Designing a minibinder against a Lacrimispora ArsR/SmtB family transcription factor

The chemical problem at this site was how to cover a greasy, mostly helical surface while accommodating the acidic and basic side chains around it. The target was a metalloregulator ArsR/SmtB family transcription factor from Lacrimispora, and the binder was a 64-residue miniprotein. All structures and binding effects described here were computed, not measured in a lab.

Target sequence: MIKQNVMKAIADDNRLKIIEMLLRQKLCVRALSKRLGISEPATSQHIKVLKEADLLIGKKIKHHIHYEVNRELLHELAQFIENLALTDRTINTENSDSTCQNKGSCKCGCQSTNETEVE

Starting binder: MDDEFDLNNPEDLRALFAAAYLIAILRPGDKRAREIFREIARRAAEKGALSESMERRADRFLRS

Predicted structure:
């Protein structure tokens, strides 16, 4: 089960950009700051939030800390999103035209969503 | 329950947008991840949950 603190940590424009950049390569605060166009202290604060959510791993190299993304956590997040899509039929709309899905209760095991669209 | 995400809640949609986006860029060849992101981004935009920067990011990614 993914924790809400992870989801809240990534729901910021700058923090989302930080993770996006770190998926491509390891970067230090200074490099991130330059690419974001914000100050190093502001960048460090965003990194602190991401580290507290376990999204980043920092390694000290010489006089700098280089950051990388915790990919194991991202794999857990992928499972969560795929499961959400399976539960919400409106997200998963590109199924075959068989009678077992989409328009509601064709599929055995469906619980409370007995929507048959009749028109 | 407060544990589940609500697809009608703008705050939850923003968080789901971010998660789905990260998964889509983590798995660039995964068409299903891209489709899930597209639908979540569409809903989040309809509910006014996305910043202008996030909307531009989604448009740029989905055009590529």

In the starting model, binder helix 1 laid Ala18, Ala19, Leu22 and Ile23 against a hydrophobic patch that included target Met7, Ile10, Leu16, Ile19, Leu77 and Ile81. Binder Arg27 and Arg43 formed salt bridges with target Glu82 and Asp88, respectively. Each round edited the running best, which was initially this design.

1. D2E and F5L changed the binder's N-terminal loop, where Asp2 had no steady partner and Phe5 lay against target Met7 and Phe80. The variant was predicted to keep the affinity of the running best, and was not adopted. Glu2 reached target Phe80, while Leu5 kept Phe80 but lost Met7, so gain and loss may have offset each other.

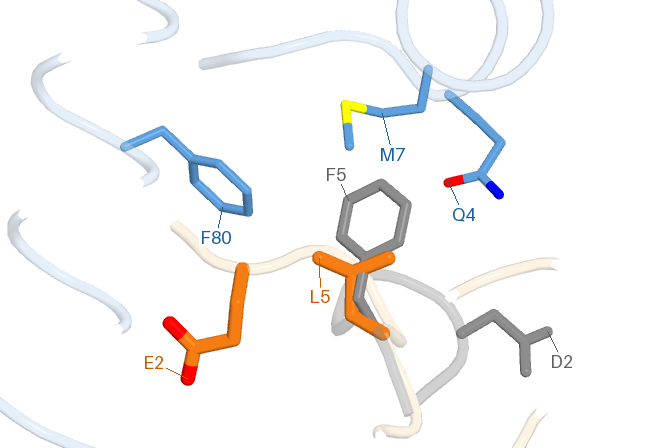
F5L and D2E near target Gln4, Met7 and Phe80, with old side chains gray, new ones orange and target residues blue. The close-ups each come from a single predicted structure, whose polar contacts are dashed; some don't hold up in repeat predictions, and the text doesn't count them.

2. D2I replaced the same unengaged binder aspartate with a branched hydrophobe. Compared with the running best, it was predicted to preserve affinity, so the starting design stayed. The new isoleucine only grazed target Ile2, probably burying too little surface to matter.

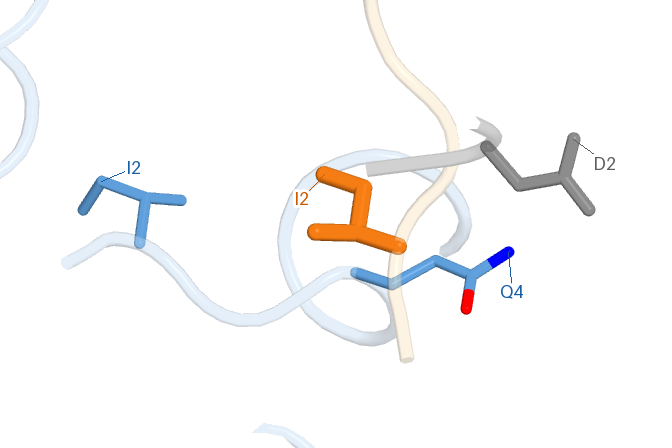
D2I near target Ile2 and Gln4, with the old binder laid onto the new pose.

3. A15M and I36W enlarged two binder residues: Ala15 in helix 1, which touched target Met7, and Ile36 in helix 2, which touched target Glu82 and Ala85. Modelled binding was preserved in this mutant, and neither edit was kept. Met15 spanned target Met7, Lys8 and Ala11, and Trp36 met Ile81 and Ala85. Binder Leu7 and Leu16 lost their respective contacts with target Asp88 and Met7, perhaps cancelling the added packing.

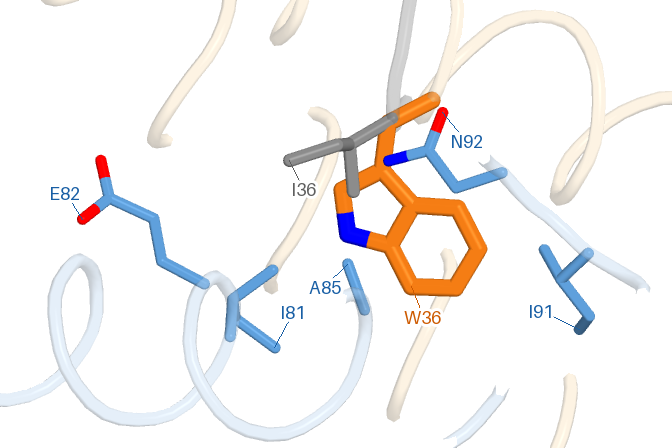
I36W among target Ile81, Glu82, Ala85 and Ile91.

4. L22F and I36F put rings at binder Leu22, which sat against target Ile10, Leu16 and Ile19, and at Ile36, beside target Glu82 and Ala85. If I had to sum up the prediction in a word, it'd be worse, and the pair was dropped. Phe22 added target Leu23 and Leu74, and Phe36 touched Ile81 and Ala85, while binder Leu16 and Ile25 each lost a contact. The extra bulk may have disturbed the seating of helix 1, though neither edit was tested alone.

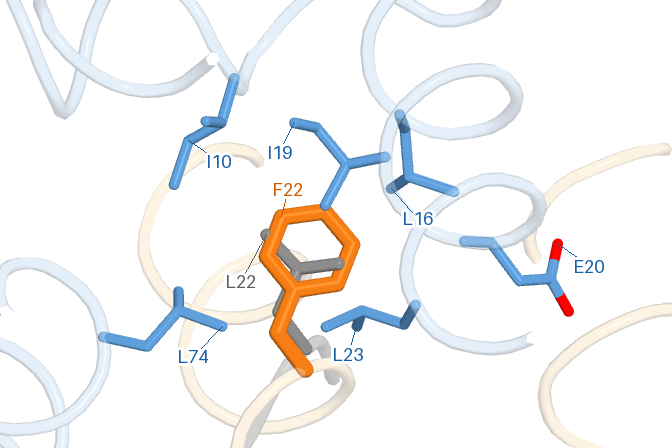
L22F among target Ile10, Leu16, Ile19, Leu23 and Leu74.

5. L16F and E39K changed binder Leu16, which contacted target Met7 and Leu84, and Glu39 in helix 2, which brushed target Thr90 and Ile91. Looking at the pair, the predicted binding verdict was neutral, and the starting design stood. Phe16 added target Phe80, and Lys39 lay along Ile91 and Asn92. These additions may have been too peripheral to help.

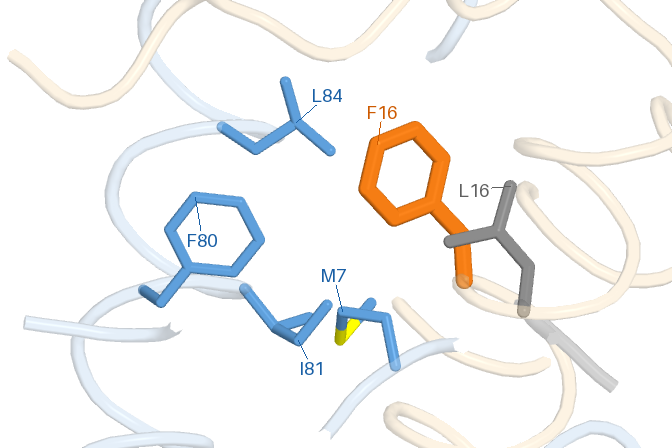
L16F beside target Met7, Phe80, Ile81 and Leu84.

6. A15Q and Y21F both fell in binder helix 1. Ala15 touched only target Met7, while Tyr21 rested on target Leu16 and Glu20 and hydrogen-bonded to the latter. Were the binder to take on both, the expected result would be an improvement in binding, so this became the running best. Gln15 extended over target Met7, Lys8 and Ala11, and Phe21 kept the ring's packing without the hydrogen bond. Methionine had reached the same three residues in round 3 with no net gain, so glutamine's polar tip may have suited this spot better. Alternatively, the tyrosine hydroxyl may have cost more to desolvate than its bond repaid.

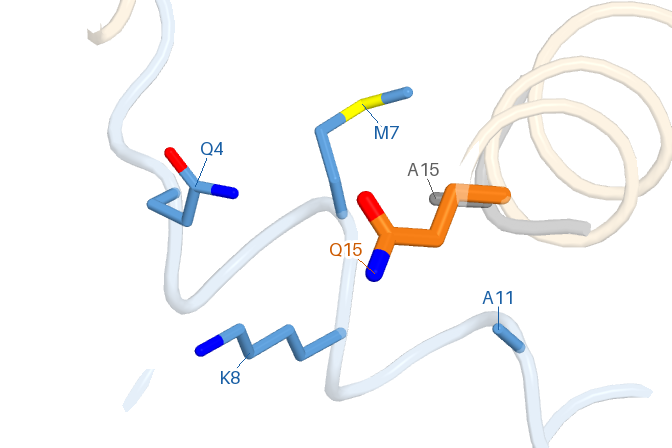
A15Q beside target Gln4, Met7, Lys8 and Ala11.

7. D3L and L26E altered binder Asp3, a loop residue with no lasting contact, and Leu26, which touched target Leu74 from the end of helix 1. The variant was predicted to gain affinity, and both edits were carried forward. Leu3 settled against target Ile2, Lys3 and Gln4. Glu26 kept the Leu74 contact and added a salt bridge to target Arg71, and binder Arg14 also paired with target Asp13. Glutamate plausibly fitted because its methylenes could still pack while its carboxylate met a positive charge, but the credit could not be divided between the edits.

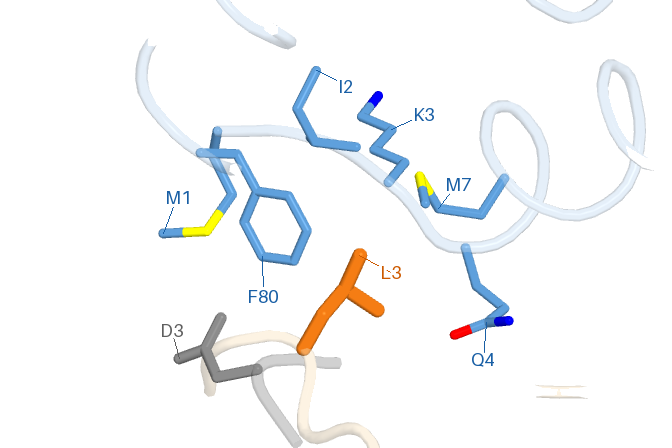
D3L near target Ile2, Lys3, Gln4 and Phe80.

8. M1S shortened the binder's first residue, which had only skimmed target Met1. Compared with the running best, it was predicted to enhance affinity, and it was kept. Ser1 had no steady partner. Elsewhere, binder Arg57 gained a hydrogen bond to the backbone of target Asp13, while binder Arg14 lost its salt bridge to that residue. The contacts did not clearly explain the gain.

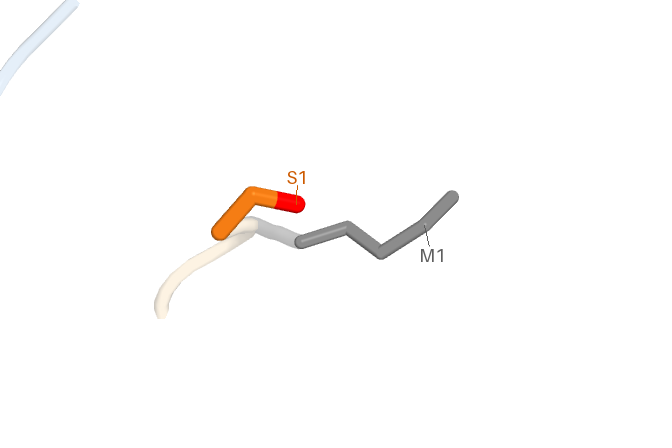
M1S, with no target residue close enough to be drawn.

9. F5Y and E39R changed binder Phe5, on target Met7 and Phe80, and binder Glu39, by now resting on target Ile91. The mutant's computed binding was preserved, and the running best stayed. Tyr5 kept both partners, while Arg39 touched target Ile91 and Thr93 and hydrogen-bonded to Ser96. That polar stretch of the target may be too mobile to reward extra contacts.

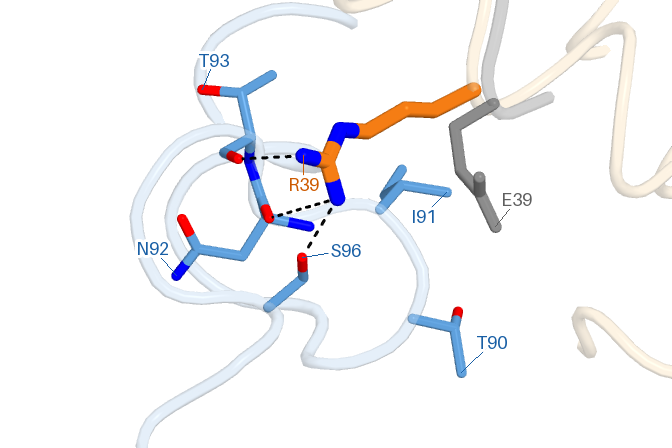
E39R near target Ile91, Thr93 and Ser96.

10. Q15V and R27H replaced two polar binder residues. Gln15 covered target Met7, Lys8 and Ala11 and by this stage hydrogen-bonded to Gln4, while Arg27, in the loop after helix 1, paired with target Glu82. In a word, the prediction was worse, and by a large margin, so both were discarded. Val15 retained only Met7, and His27 made no steady contact. Valine lacks glutamine's reach and amide, and histidine is shorter than arginine and mostly uncharged, so either loss, or both, could have caused the drop.

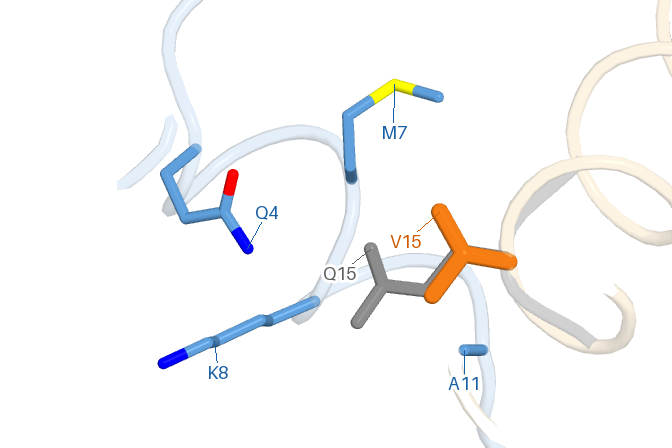
Q15V beside target Gln4, Met7, Lys8 and Ala11.

11. E39R came alone, reversing the charge of the binder residue that lay on target Ile91. The computed binding verdict was neutral, and Glu39 stayed. Arg39 touched target Thr93 instead, without the hydrogen bond seen in round 9, which suggested that it had no single preferred partner.

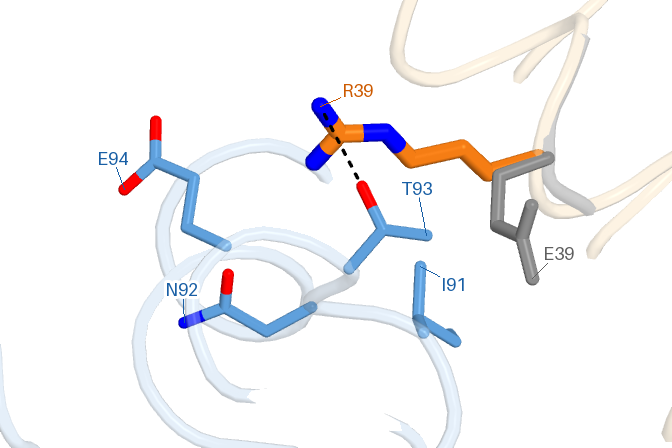
E39R near target Ile91, Asn92, Thr93 and Glu94, with the old binder laid onto the new pose.

12. S53T and D59E were conservative edits in binder helix 3, where Ser53 hardly reached target Asp13 and Asp59 had no stable contact. Were the binder to take them on, no change in binding would be expected, and they were left behind. Thr53 leaned on Asp13, Glu59 stayed unengaged, and binder Arg57 lost its hydrogen bond to the target backbone. One added methyl group probably offered little.

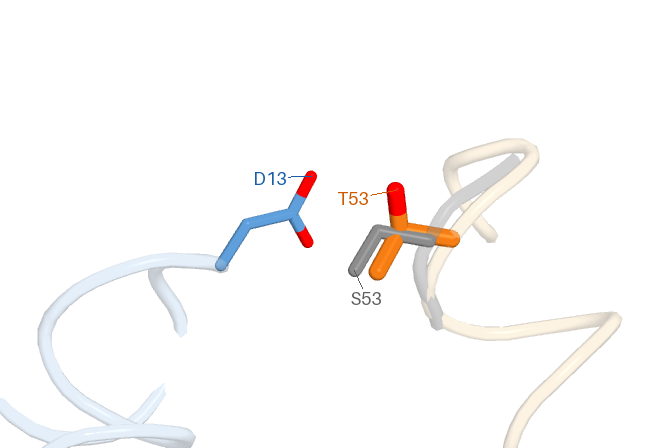
S53T beside target Asp13.

13. L7F enlarged a binder loop residue that touched target Asp88. The variant was predicted to match the affinity of the running best, and was not kept. Phe7 spread across target Leu84, Asp88 and Ile91, while the Arg57 hydrogen bond to target Asp13 again disappeared. Broader packing from this loop apparently brought no net benefit.

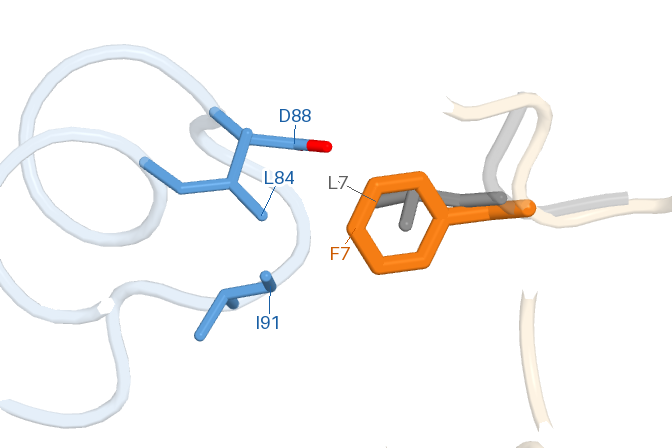
L7F beside target Leu84, Asp88 and Ile91.

14. S53T was tried by itself at the binder serine that just brushed target Asp13. Compared with the running best, it was predicted to preserve affinity, so Ser53 remained. Thr53 again contacted Asp13, this time with nothing lost elsewhere, supporting the idea that this contact was worth little.

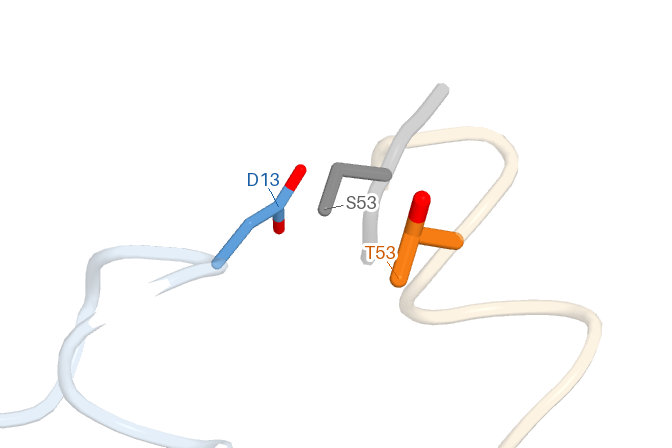
S53T with target Asp13.

15. E11D and E39R changed binder Glu11, a helix 1 residue without a regular target partner, and Glu39, on target Ile91. Predicted binding was preserved in the mutant, which was set aside. Asp11 remained unengaged and Arg39 simply kept Ile91, while binder Leu3 and Arg57 each lost a contact. As before, the sign of the charge at position 39 seemed unimportant.

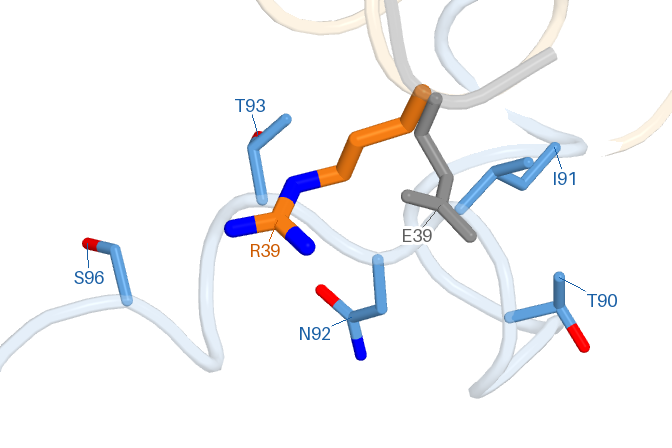
E39R near target Thr90, Ile91, Asn92 and Thr93.

16. F5Y alone added a hydroxyl to the binder ring lying on target Met7 and Phe80. My one word for the prediction would be neutral, and Phe5 was retained. Tyr5 made the same contacts, so the ring presumably did the packing and the hydroxyl was merely tolerated.

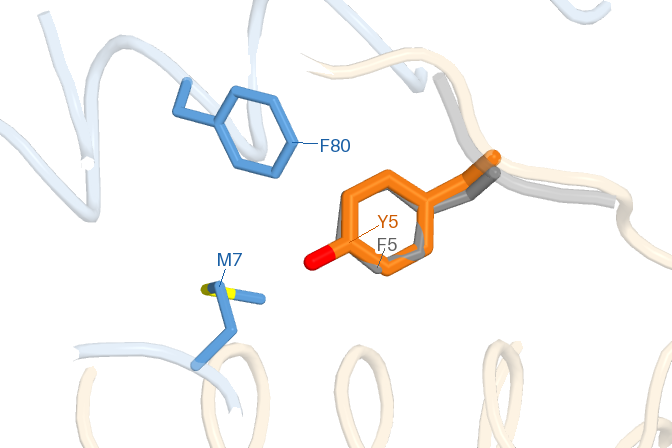
F5Y beside target Met7 and Phe80.

17. L7F and R57M changed binder Leu7, on target Asp88, and Arg57 in helix 3, which bonded to the target's Asp13 backbone, touched Lys17 and formed a salt bridge with Glu20. Looking at the pair, the modelled verdict was neutral, and neither was adopted. Phe7 again added target Leu84 and Ile91, and Met57 lay on target Leu16 and Lys17. Binder Arg60 took over the Glu20 salt bridge and binder Ser53 hydrogen-bonded to Lys17, so neighbours may have compensated for the missing arginine.

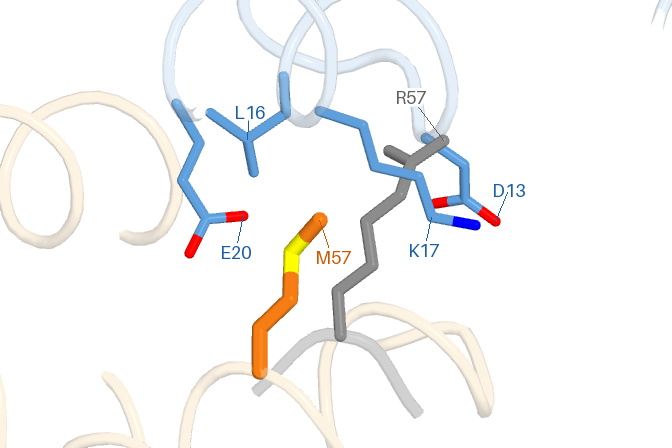
R57M among target Asp13, Leu16, Lys17 and Glu20.

18. F5Y and L7F were combined in the binder loop, where Phe5 touched target Met7 and Phe80 and Leu7 touched target Asp88. Were the binder to take on both, the predicted result would be no change in binding, so the running best held. Each residue repeated the contacts it had made as a single edit, with no sign of cooperation between them.

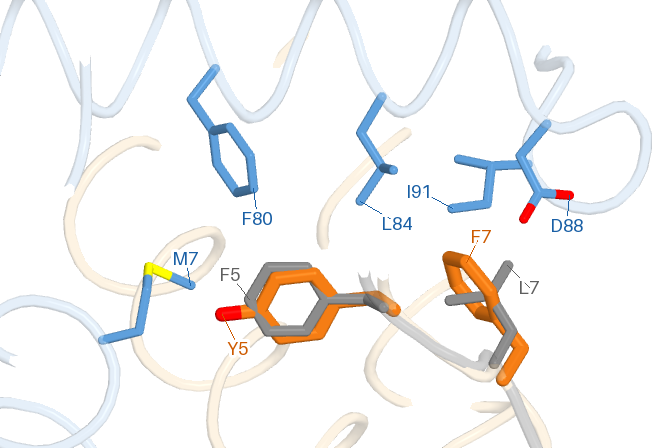
L7F and F5Y near target Met7, Phe80, Leu84, Asp88 and Ile91.

19. A19V and R32P changed binder Ala19, which faced target Met7, Leu77 and Ile81, and Arg32 in helix 2, which only grazed target Ala85 and Leu86. The variant was predicted to lose affinity, and was rejected. Val19 added target Ile10, Pro32 had no steady contact, and binder Gln15 lost target Lys8. Valine may have crowded a close fit, or proline may have disturbed helix 2, and the pairing left the cause open.

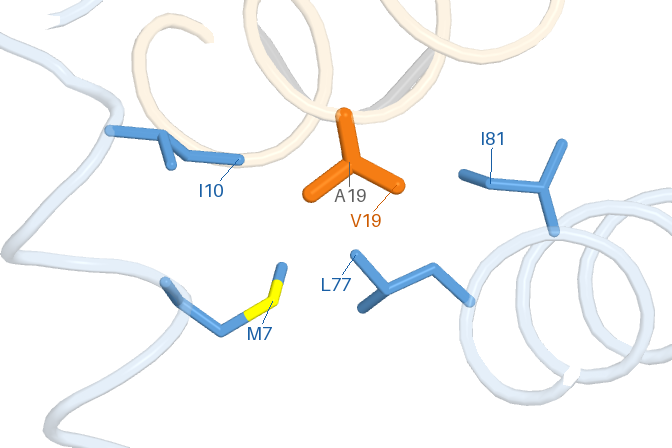
A19V among target Met7, Ile10, Leu77 and Ile81.

The overall best was the design from round 8, carrying M1S, D3L, A15Q, Y21F and L26E. It was predicted to bind far better than the start, and its interface was modelled with confidence.

Final binder: SDLEFDLNNPEDLRQLFAAAFLIAIERPGDKRAREIFREIARRAAEKGALSESMERRADRFLRS

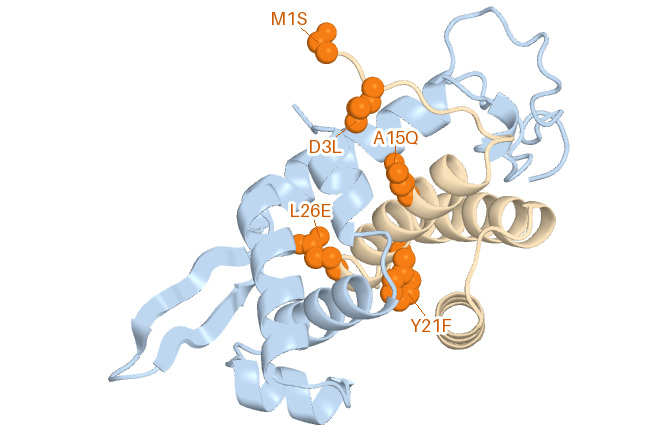
The whole final complex, with the target pale blue, the binder pale orange and side chains that differ from the start as orange spheres.

For this target, the predictions favored a closely fitting hydrophobic face on binder helix 1: alanines at 18 and 19, a ring at 21, and aliphatic side chains at 22, 23 and 25. Around it, they favored long polar residues with matching partners, namely Gln15 by target Gln4, Glu26 by target Arg71 and Arg27 by target Glu82. Binder Arg43 kept its salt bridge to target Asp88 but was never varied. At the binder's N-terminus, the favored design had a small polar residue at 1, leucine at 3 and an aromatic ring at 5. Among the accepted edits, only M1S was isolated, so the others are supported as pairs.

The predictions gave no reward for extra contacts from binder positions 7, 39 or 53. They argued against phenylalanines at both 22 and 36, against valine at 19 with proline at 32, and most strongly against giving up Gln15 and Arg27 together.